Target, ferrous iron transport protein A from the Terrabacteria group: MTLDQLRQDDHATVVAVDSRGGDRRRLMDLGLLPGTKIRVHMKSPLGDPTAYLVRGSVVALRRSQARHIRIEAHDAQEPT

Starting antibody Fv: VH: QVQLQQPGTDLVKPGASVKLSCKASGYTFTDSTLHWVKQRPGQGLEWIGNINAGNGYVNQNEKFKNKATLTVDKSSSTAYMHLSSLTSEDSAVYYCAIGSNGRMYWGQGTTLTVSS VL: DIVMTQSQKFMSTSVGDRVSVTCKASQNVLDMLAWYQQKPGQSPKALIYSADSRVSGVPDRFTGSGSGTDFTLTISDVQSEDLTEYFCEQQLYYPSTFGGGTKLEIK

This is the structural model for those sequences.
């Protein structure tokens, strides 16, 4: 699945960054590297952008950026 | 079509409590997070909190921790805000709002008047 | 709490003009900033999200810009229906907080 599909308060591990060139470099400089743990910090009421907690820092990503980041999701708590 | 229906007015006495309602239609209620906002003349807009209509999880402004209690009734697709120990400072318009499909939808607002 | 400051409470303008409404955050809010319009007796209407992204159905004359702490809503070719009130809101940290508002008035 991709990062834009991650639910509020769920967390995941980054699997890959599918962006190329400068876009890929910018995402990796923000700490979005394979193996990195990431969670949703805050979803905007309009659904875009979403703030993510990455290595102790808050990073805002638009859906157009987040959909290029593949993840393995881990539920934070039981489904309701 | 997404709609949030709120009663237009409510008049209550100081010291009483009130339960404000926000009835949702035109979307899947349990997929949304519903926000409550207070607006007083000259004080602007204040975010009270939100509630996940699916699981009941609440994020609330600490300022309203002992004033407002947020709940939902899934069977009627209705969100509620209970305001306790009312004073004149609680006289305001109260809005409910959601984000859905890249848009934000607001109720019409309930004008609460707290008067002796 | 993050304080959102709209330094101009009132601004005078004319139909057809360009006007810019400013908003300053007390700390970095990234681009988690929205702009709202509110007409008298009506609920707020979202115009801009993500600091610079127009909500669907909002006219092209509304443009958001800025990031971090300094944000601007620019209205080009002002129309008579635009002579109303505008608020910013930061959405990065709880509690979400609003600016005090800027009212556009006819010159």
């Amino acid at each position: 699945m991709t990062l834009d599909q991650l639910r509020q308060d769920d967390h995941a591990t980054v699997v890959a960054v599918d962006s190329r060139g400068g876009d890929r470099r910018r995402l990796m400089d923000l700490g979005l590297l394979p193996g990195t743990k990431i969670r949703v910090h805050m979803k905007s009421p309009l659904g875009d952008p979403t703030a993510y907690l990455v290595r102790g820092s808050v990073v805002a990503l638009r859906r157009s950026q987040a959909r290029h980041i593949r993840i393995e999701a881990h539920d934070a708590q039981e489904p309701t | 079509q997404v709609q949030l229906q709120q009663p237009g007015t409510d008049l209550v006495k100081p010291g009483a409590s009130v339960k404000l309602s926000c009835k949702a239609s035109g979307y899947t209620f349990t997929d949304s997070t519903l926000h409550w906002v207070k607006q007083r003349p000259g004080q602007g807009l204040e975010w009270i909190g939100n509630i996940n209509a699916g699981n009941g999880y609440v994020n609330q402004n600490e300022k309203f921790k002992n004033k407002a209690t947020l709940t939902v009734d899934k069977s009627s697709s209705t969100a509620y805000m209970h305001l306790s120990s009312l004073t004149s400072e609680d006289s305001a318009v109260y809005y409910c709002a959601i984000g859905s499909n890249g848009r934000m939808y607001w109720g019409q607002g309930t004008t609460l008047t707290v008067s002796s | 709490d993050i304080v959102m400051t709209q330094s101009q409470k009132f601004m005078s303008t004319s139909v057809g003009d360009r006007v810019s409404v400013t908003c300053k955050a007390s700390q970095n809010v990234l681009d988690m900033l929205a702009w709202y319009q509110q007409k008298p007796g009506q609920s707020p209407k979202a115009l801009i999200y993500s600091a610079d992204s127009r909500v669907s159905g909002v006219p092209d004359r509304f443009t958001g810009s800025g990031s971090g702490t300094d944000f601007t809503l620019t209205i080009s070719d002002v129309q008579s229906e635009d002579l109303t009130e505008y608020f910013c809101e930061q959405q990065l940290y709880y509690p979400s907080t609003f600016g005090g508002g800027t009212k556009l008035e006819i010159k």

The site comprised a target loop carrying Ser44, Pro45, Leu46, Asp48 and Pro49, strand residues including His41, Met42 and Val58 to Ala60, and nearby Arg62. Antibody residues are marked HC (heavy chain) or LC (light chain) and numbered sequentially along each chain; unmarked residues belong to the target. All structures and binding effects described here were computed, and none was measured.

The first candidate, HC M104D/LC S53T, was predicted to diminish binding relative to the starting design. HC Met104 had rested against target Pro45 and Leu46, and LC Ser53 had hydrogen-bonded to Arg62. The candidate had no reliable pose, and the effects of the two swaps could not be separated.

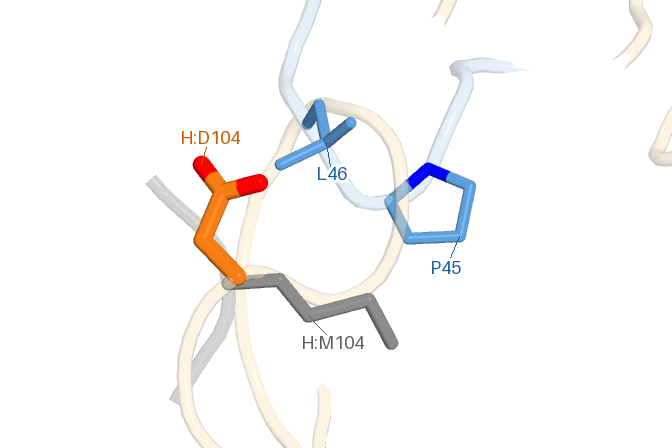
HC M104D is overlaid on the earlier pose near target Pro45 and Leu46, with the old side chain gray, the new one orange and target residues blue. In every panel, a dashed line is a polar contact in that particular model; the description keeps to bonds found in a majority of the models.

LC D31W was computed to be unfavorable. LC Asp31, in CDR-L1, had formed a salt bridge with target Arg62. Tryptophan removed the charge and added a bulky ring that may have fitted poorly, though its placement was uncertain.

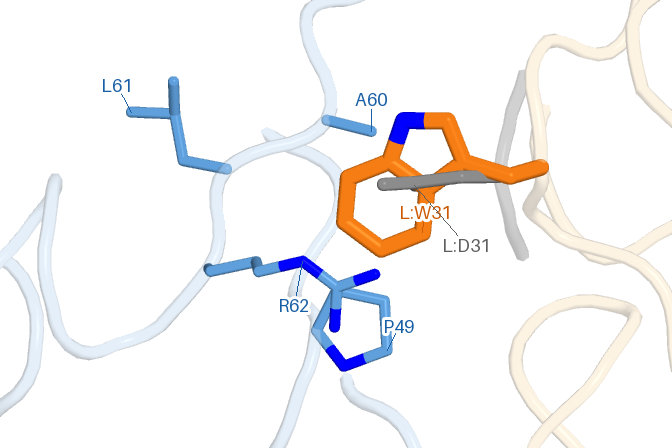
LC D31W is shown beside target Pro49, Ala60, Leu61 and Arg62.

For LC Y49V/Y94F, the predicted effect was negative. The framework residue LC Tyr49 had lain against target Leu46 and Asp48, and LC Tyr94 against Met42. Valine shortened the reach of the first, while phenylalanine took the hydroxyl from the second. With no dependable structure, either loss could have been responsible.

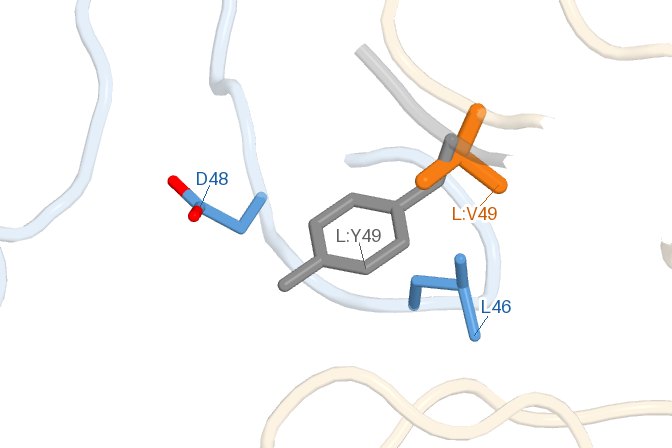
LC Y49V is shown with target Leu46 and Asp48.

The calculation disfavored LC L92K. LC Leu92, in CDR-L3, had only grazed target His41, Met42, Ala51 and Val58. The lysine could not be placed with confidence, but a charge beside this largely nonpolar patch may have been costly to shield from water.

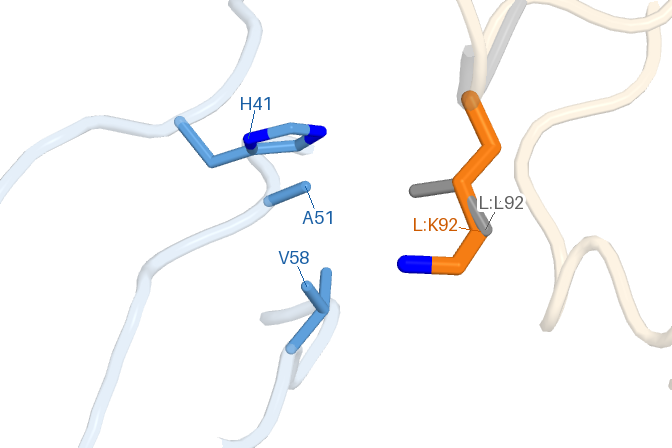
LC L92K is overlaid on the earlier pose near target His41, Ala51 and Val58.

With HC M104D/LC D31I, the modelled interaction got stronger, and this candidate became the working design. LC Ile31 gave up the salt bridge and instead packed against target Pro49 and Arg62, while LC Met32 gained contact with Thr50. HC Asp104 merely brushed Leu46, where methionine had covered both Pro45 and Leu46. Isoleucine plausibly suited the proline ring and the aliphatic stem of arginine, but neither swap was tested alone, so the gain belonged to the pair.

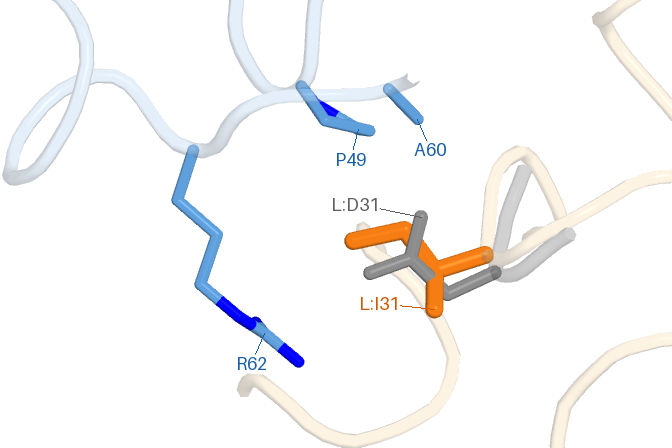
LC D31I is shown with target Pro49, Ala60 and Arg62.

LC Q91E left predicted binding essentially unchanged and was not kept. In the working design, LC Gln91 sat against target Pro45. Glutamate preserved that contact and added a hydrogen bond to Ser44, whose value may have been offset by the cost of partly burying a charge.

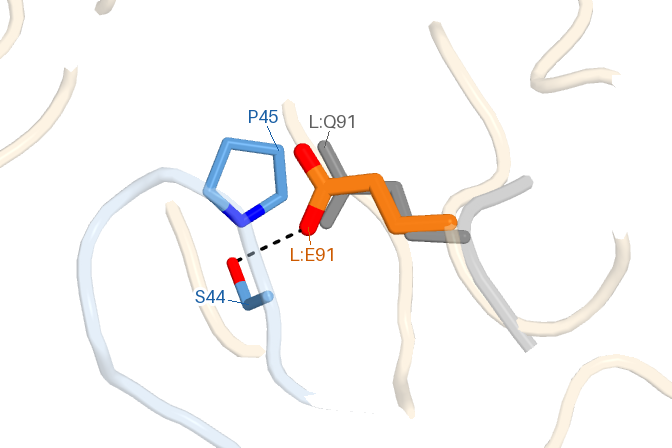
LC Q91E is shown beside target Ser44 and Pro45.

The computed effect of LC V55L was about neutral, so the working design stood. The longer CDR-L2 side chain turned a glancing touch on target Leu46 into real packing, but LC Ser50 lost a hydrogen bond to the backbone of Asp48. The two changes may have cancelled.

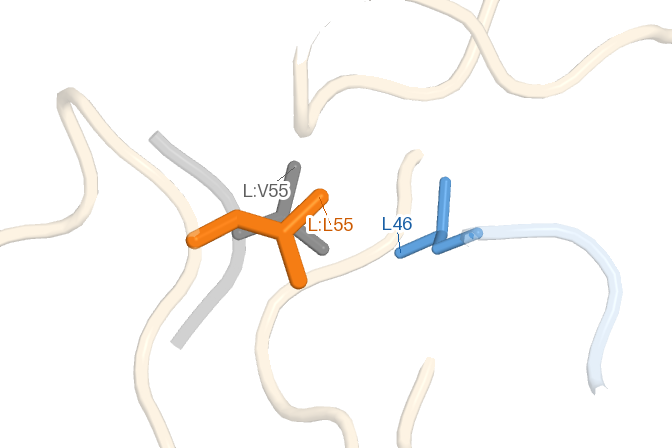
LC V55L is shown next to target Leu46.

LC Y93E was predicted to boost binding and was carried forward. LC Tyr93 had leaned on target His41, whereas glutamate hydrogen-bonded to it. LC Leu92 lost its backbone hydrogen bond to that histidine, but HC Asp104 now packed against Leu46 and LC Ile31 reached Ala60. A carboxylate is a good partner for an imidazole NH, and both this pairing and the closer fit elsewhere could have contributed.

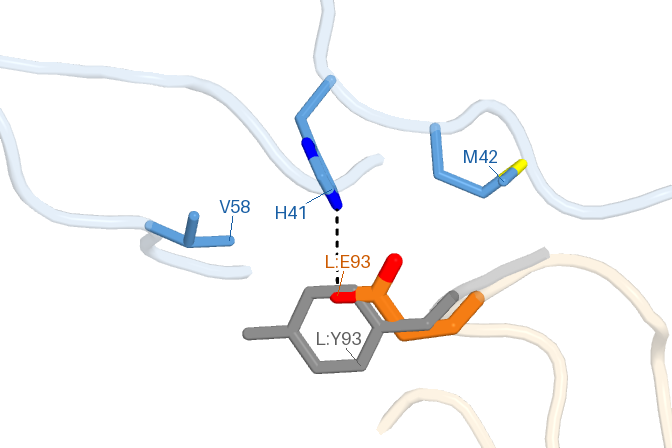
LC Y93E is shown with target His41, Met42 and Val58.

LC Q91E, tried on the updated working design, was computed to be unfavorable. Glutamate kept the glutamine's contact with target Pro45 and both touched and hydrogen-bonded to Ser44, so the contacts did not explain the decline. One possibility was that the newly installed LC Glu93 made another negative charge in the same loop harder to accommodate.

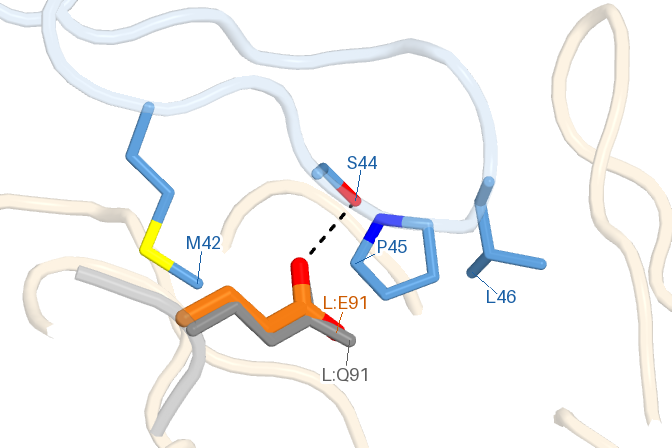
LC Q91E is shown among target Met42, Ser44, Pro45 and Leu46.

The modelled interaction became much weaker with LC S50F. The small LC Ser50, in CDR-L2, had nestled against target Pro49 and made a backbone hydrogen bond to Arg62. No trustworthy pose emerged, and a likely reading was that a phenyl ring had too little room there.

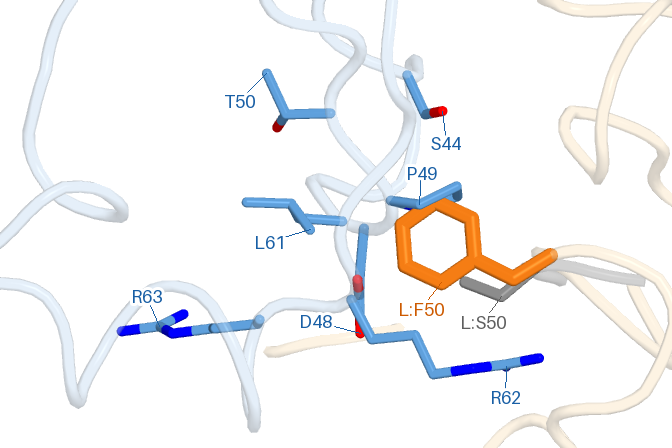
LC S50F is overlaid on the earlier pose near target Asp48, Pro49, Arg62 and their neighbors.

LC I31W had a strongly negative predicted effect. LC Ile31 had fitted against target Pro49, Ala60 and Arg62, and its replacement left the binding geometry unresolved. Tryptophan had now fared worse than both aspartate and isoleucine here, suggesting a limit on size that hydrophobicity could not overcome.

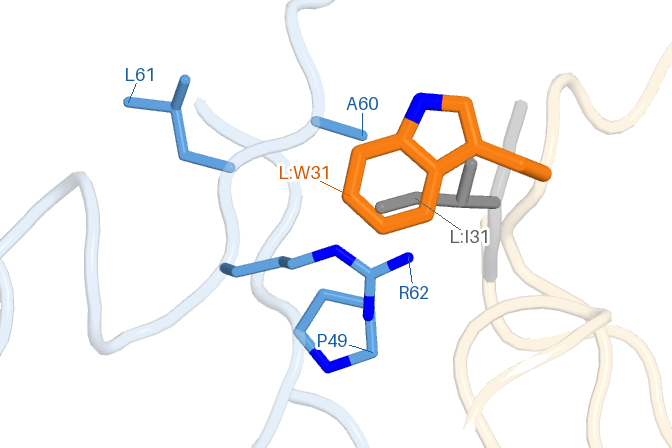
LC I31W is shown beside target Pro49, Ala60, Leu61 and Arg62.

HC S100Y/D104Q, both in CDR-H3, was disfavored by the calculation. HC Ser100 had skimmed target Pro45 and Leu46, and tyrosine found no lasting contact. HC Gln104 added Pro45 to the existing Leu46 contact, while HC Tyr57 reached Asp9 and LC Gln91 met Ser44. However, HC Gly102 lost its backbone-to-backbone hydrogen bond with Leu46, LC Ile31 lost Ala60, and LC Met32 lost Met42. These losses apparently outweighed the added packing.

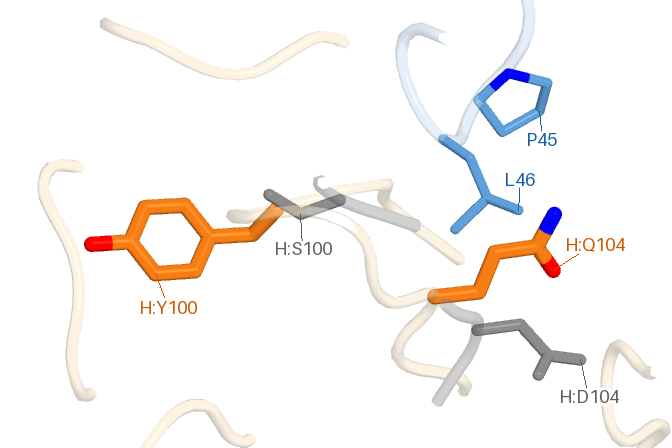
HC S100Y/D104Q is shown with target Pro45 and Leu46.

LC S50V was predicted to diminish binding sharply. Valine replaced the serine beside target Pro49 and Arg62, and the complex could no longer be modelled reliably. Because valine is only modestly larger, the result suggested that even a branch was too much, or that the serine hydroxyl mattered.

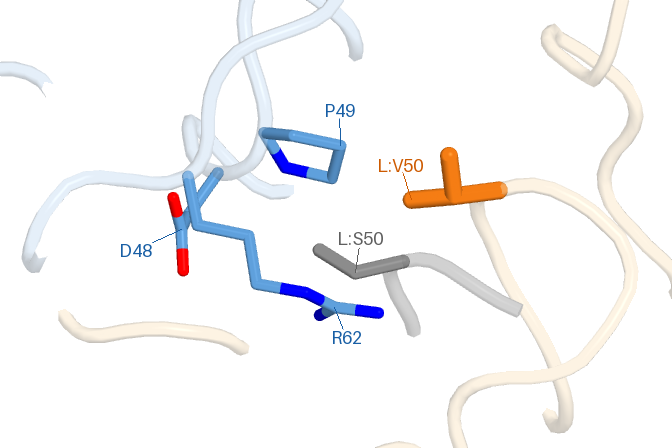
LC S50V is shown near target Asp48, Pro49 and Arg62.

LC M32S was computed to be highly unfavorable. LC Met32 had stretched from CDR-L1 across target Met42, Pro49, Thr50, Ala51 and Ala60. A short, polar serine probably could not fill that mostly hydrophobic space, although no firm pose was available to confirm this.

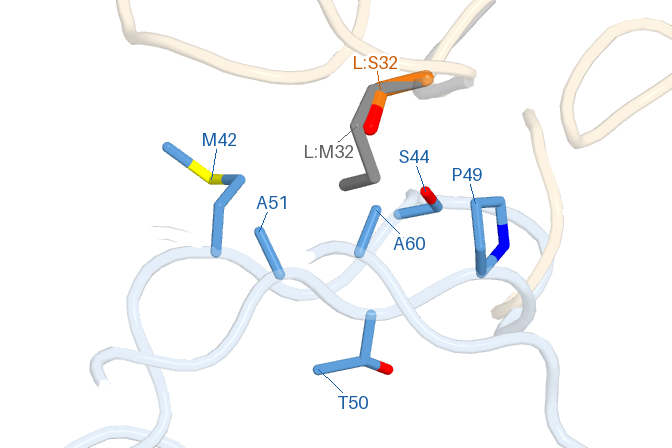
LC M32S is overlaid on the earlier pose among target Met42, Ser44, Pro49, Thr50, Ala51 and Ala60.

For HC S100Y/LC V55L, the predicted effect was large and negative. Both original residues had lightly touched target Leu46, with HC Ser100 also near Pro45, and the new contacts could not be established. The LC swap had been neutral on an earlier design, which cast suspicion on the tyrosine, but joint crowding of Leu46 was also possible.

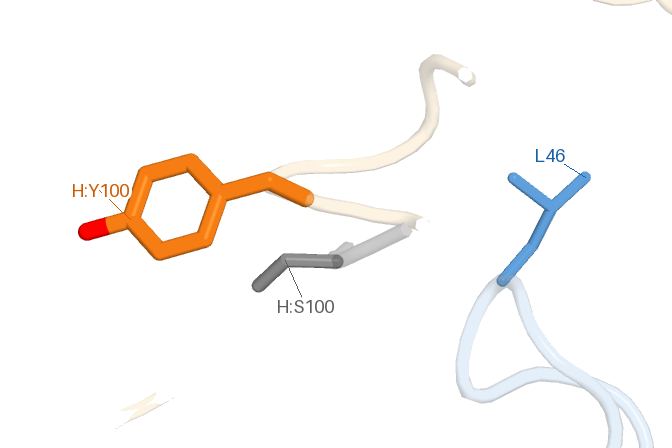
HC S100Y is shown next to target Leu46.

The calculation strongly disfavored LC S50I/Y94I. These swaps replaced the serine at target Pro49 and Arg62 and the aromatic ring on Met42, and yielded no credible pose. The outcome matched the other replacements of LC Ser50, though the loss of LC Tyr94 may have added to it.

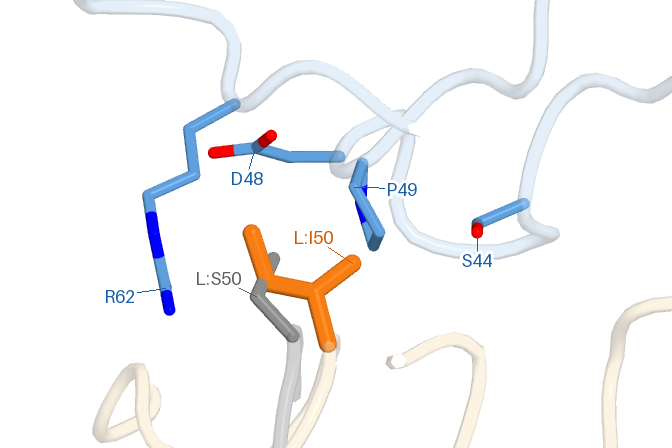
LC S50I is overlaid on the earlier pose near target Ser44, Asp48, Pro49 and Arg62.

LC S96F made the modelled interaction stronger and joined the working design. LC Ser96, in CDR-L3, had made no consistent contact with the target. Phenylalanine reached Met42 and Pro45, apparently filling unused space with a ring well suited to their nonpolar side chains.

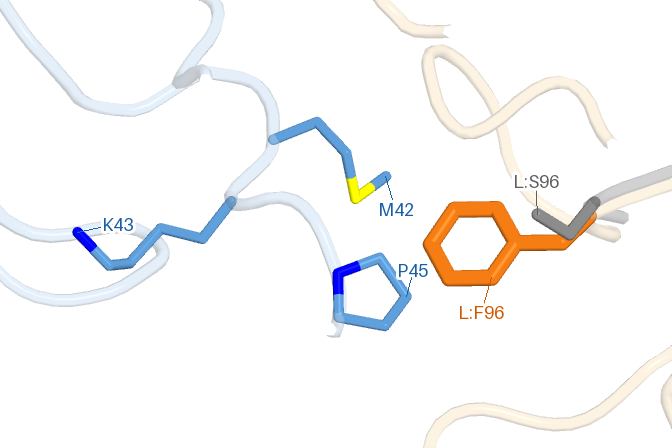
LC S96F is shown with target Met42, Lys43 and Pro45.

The best design overall carried HC M104D and LC D31I/Y93E/S96F. Its predicted binding was far more favorable than that of the starting antibody, and its interface was modelled with confidence.

Final design: VH: QVQLQQPGTDLVKPGASVKLSCKASGYTFTDSTLHWVKQRPGQGLEWIGNINAGNGYVNQNEKFKNKATLTVDKSSSTAYMHLSSLTSEDSAVYYCAIGSNGRDYWGQGTTLTVSS VL: DIVMTQSQKFMSTSVGDRVSVTCKASQNVLIMLAWYQQKPGQSPKALIYSADSRVSGVPDRFTGSGSGTDFTLTISDVQSEDLTEYFCEQQLEYPFTFGGGTKLEIK

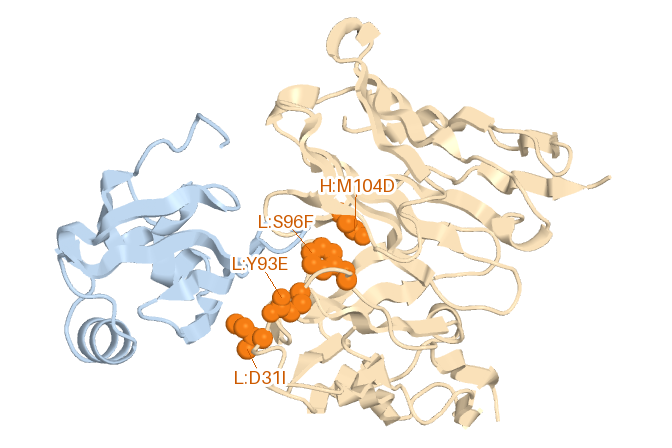
The final complex is shown with the target pale blue, the antibody pale orange and the side chains that differ from the start as orange spheres.

Taken together, the predictions favored a mostly light-chain interface with closely fitted nonpolar side chains: a medium-sized isoleucine at LC 31, a long methionine at LC 32, and an aromatic ring at LC 96 against target Met42 and Pro45. Around these, LC Leu30 covered Val58 to Ala60, LC Tyr49 met Leu46 and Asp48, and LC Tyr94 lay on Met42. The calculations also preferred a small serine at LC 50 and a hydrogen-bonding glutamate at LC 93, facing His41.

In the favored design, target Arg62 kept its polar partners, LC Asp52 and LC Ser53. The heavy chain held the target loop through HC His35 on Pro45, HC Asp104 on Leu46, and backbone hydrogen bonds from HC Asn101 and HC Gly102 to Leu46.

The predictions argued against tryptophan at LC 31, serine at LC 32, larger hydrophobic residues at LC 50, lysine at LC 92, and glutamate at LC 91 alongside LC Glu93. Tyrosine at HC 100 and replacements of LC Tyr49 or LC Tyr94 were also disfavored, though these were tested only in pairs of swaps.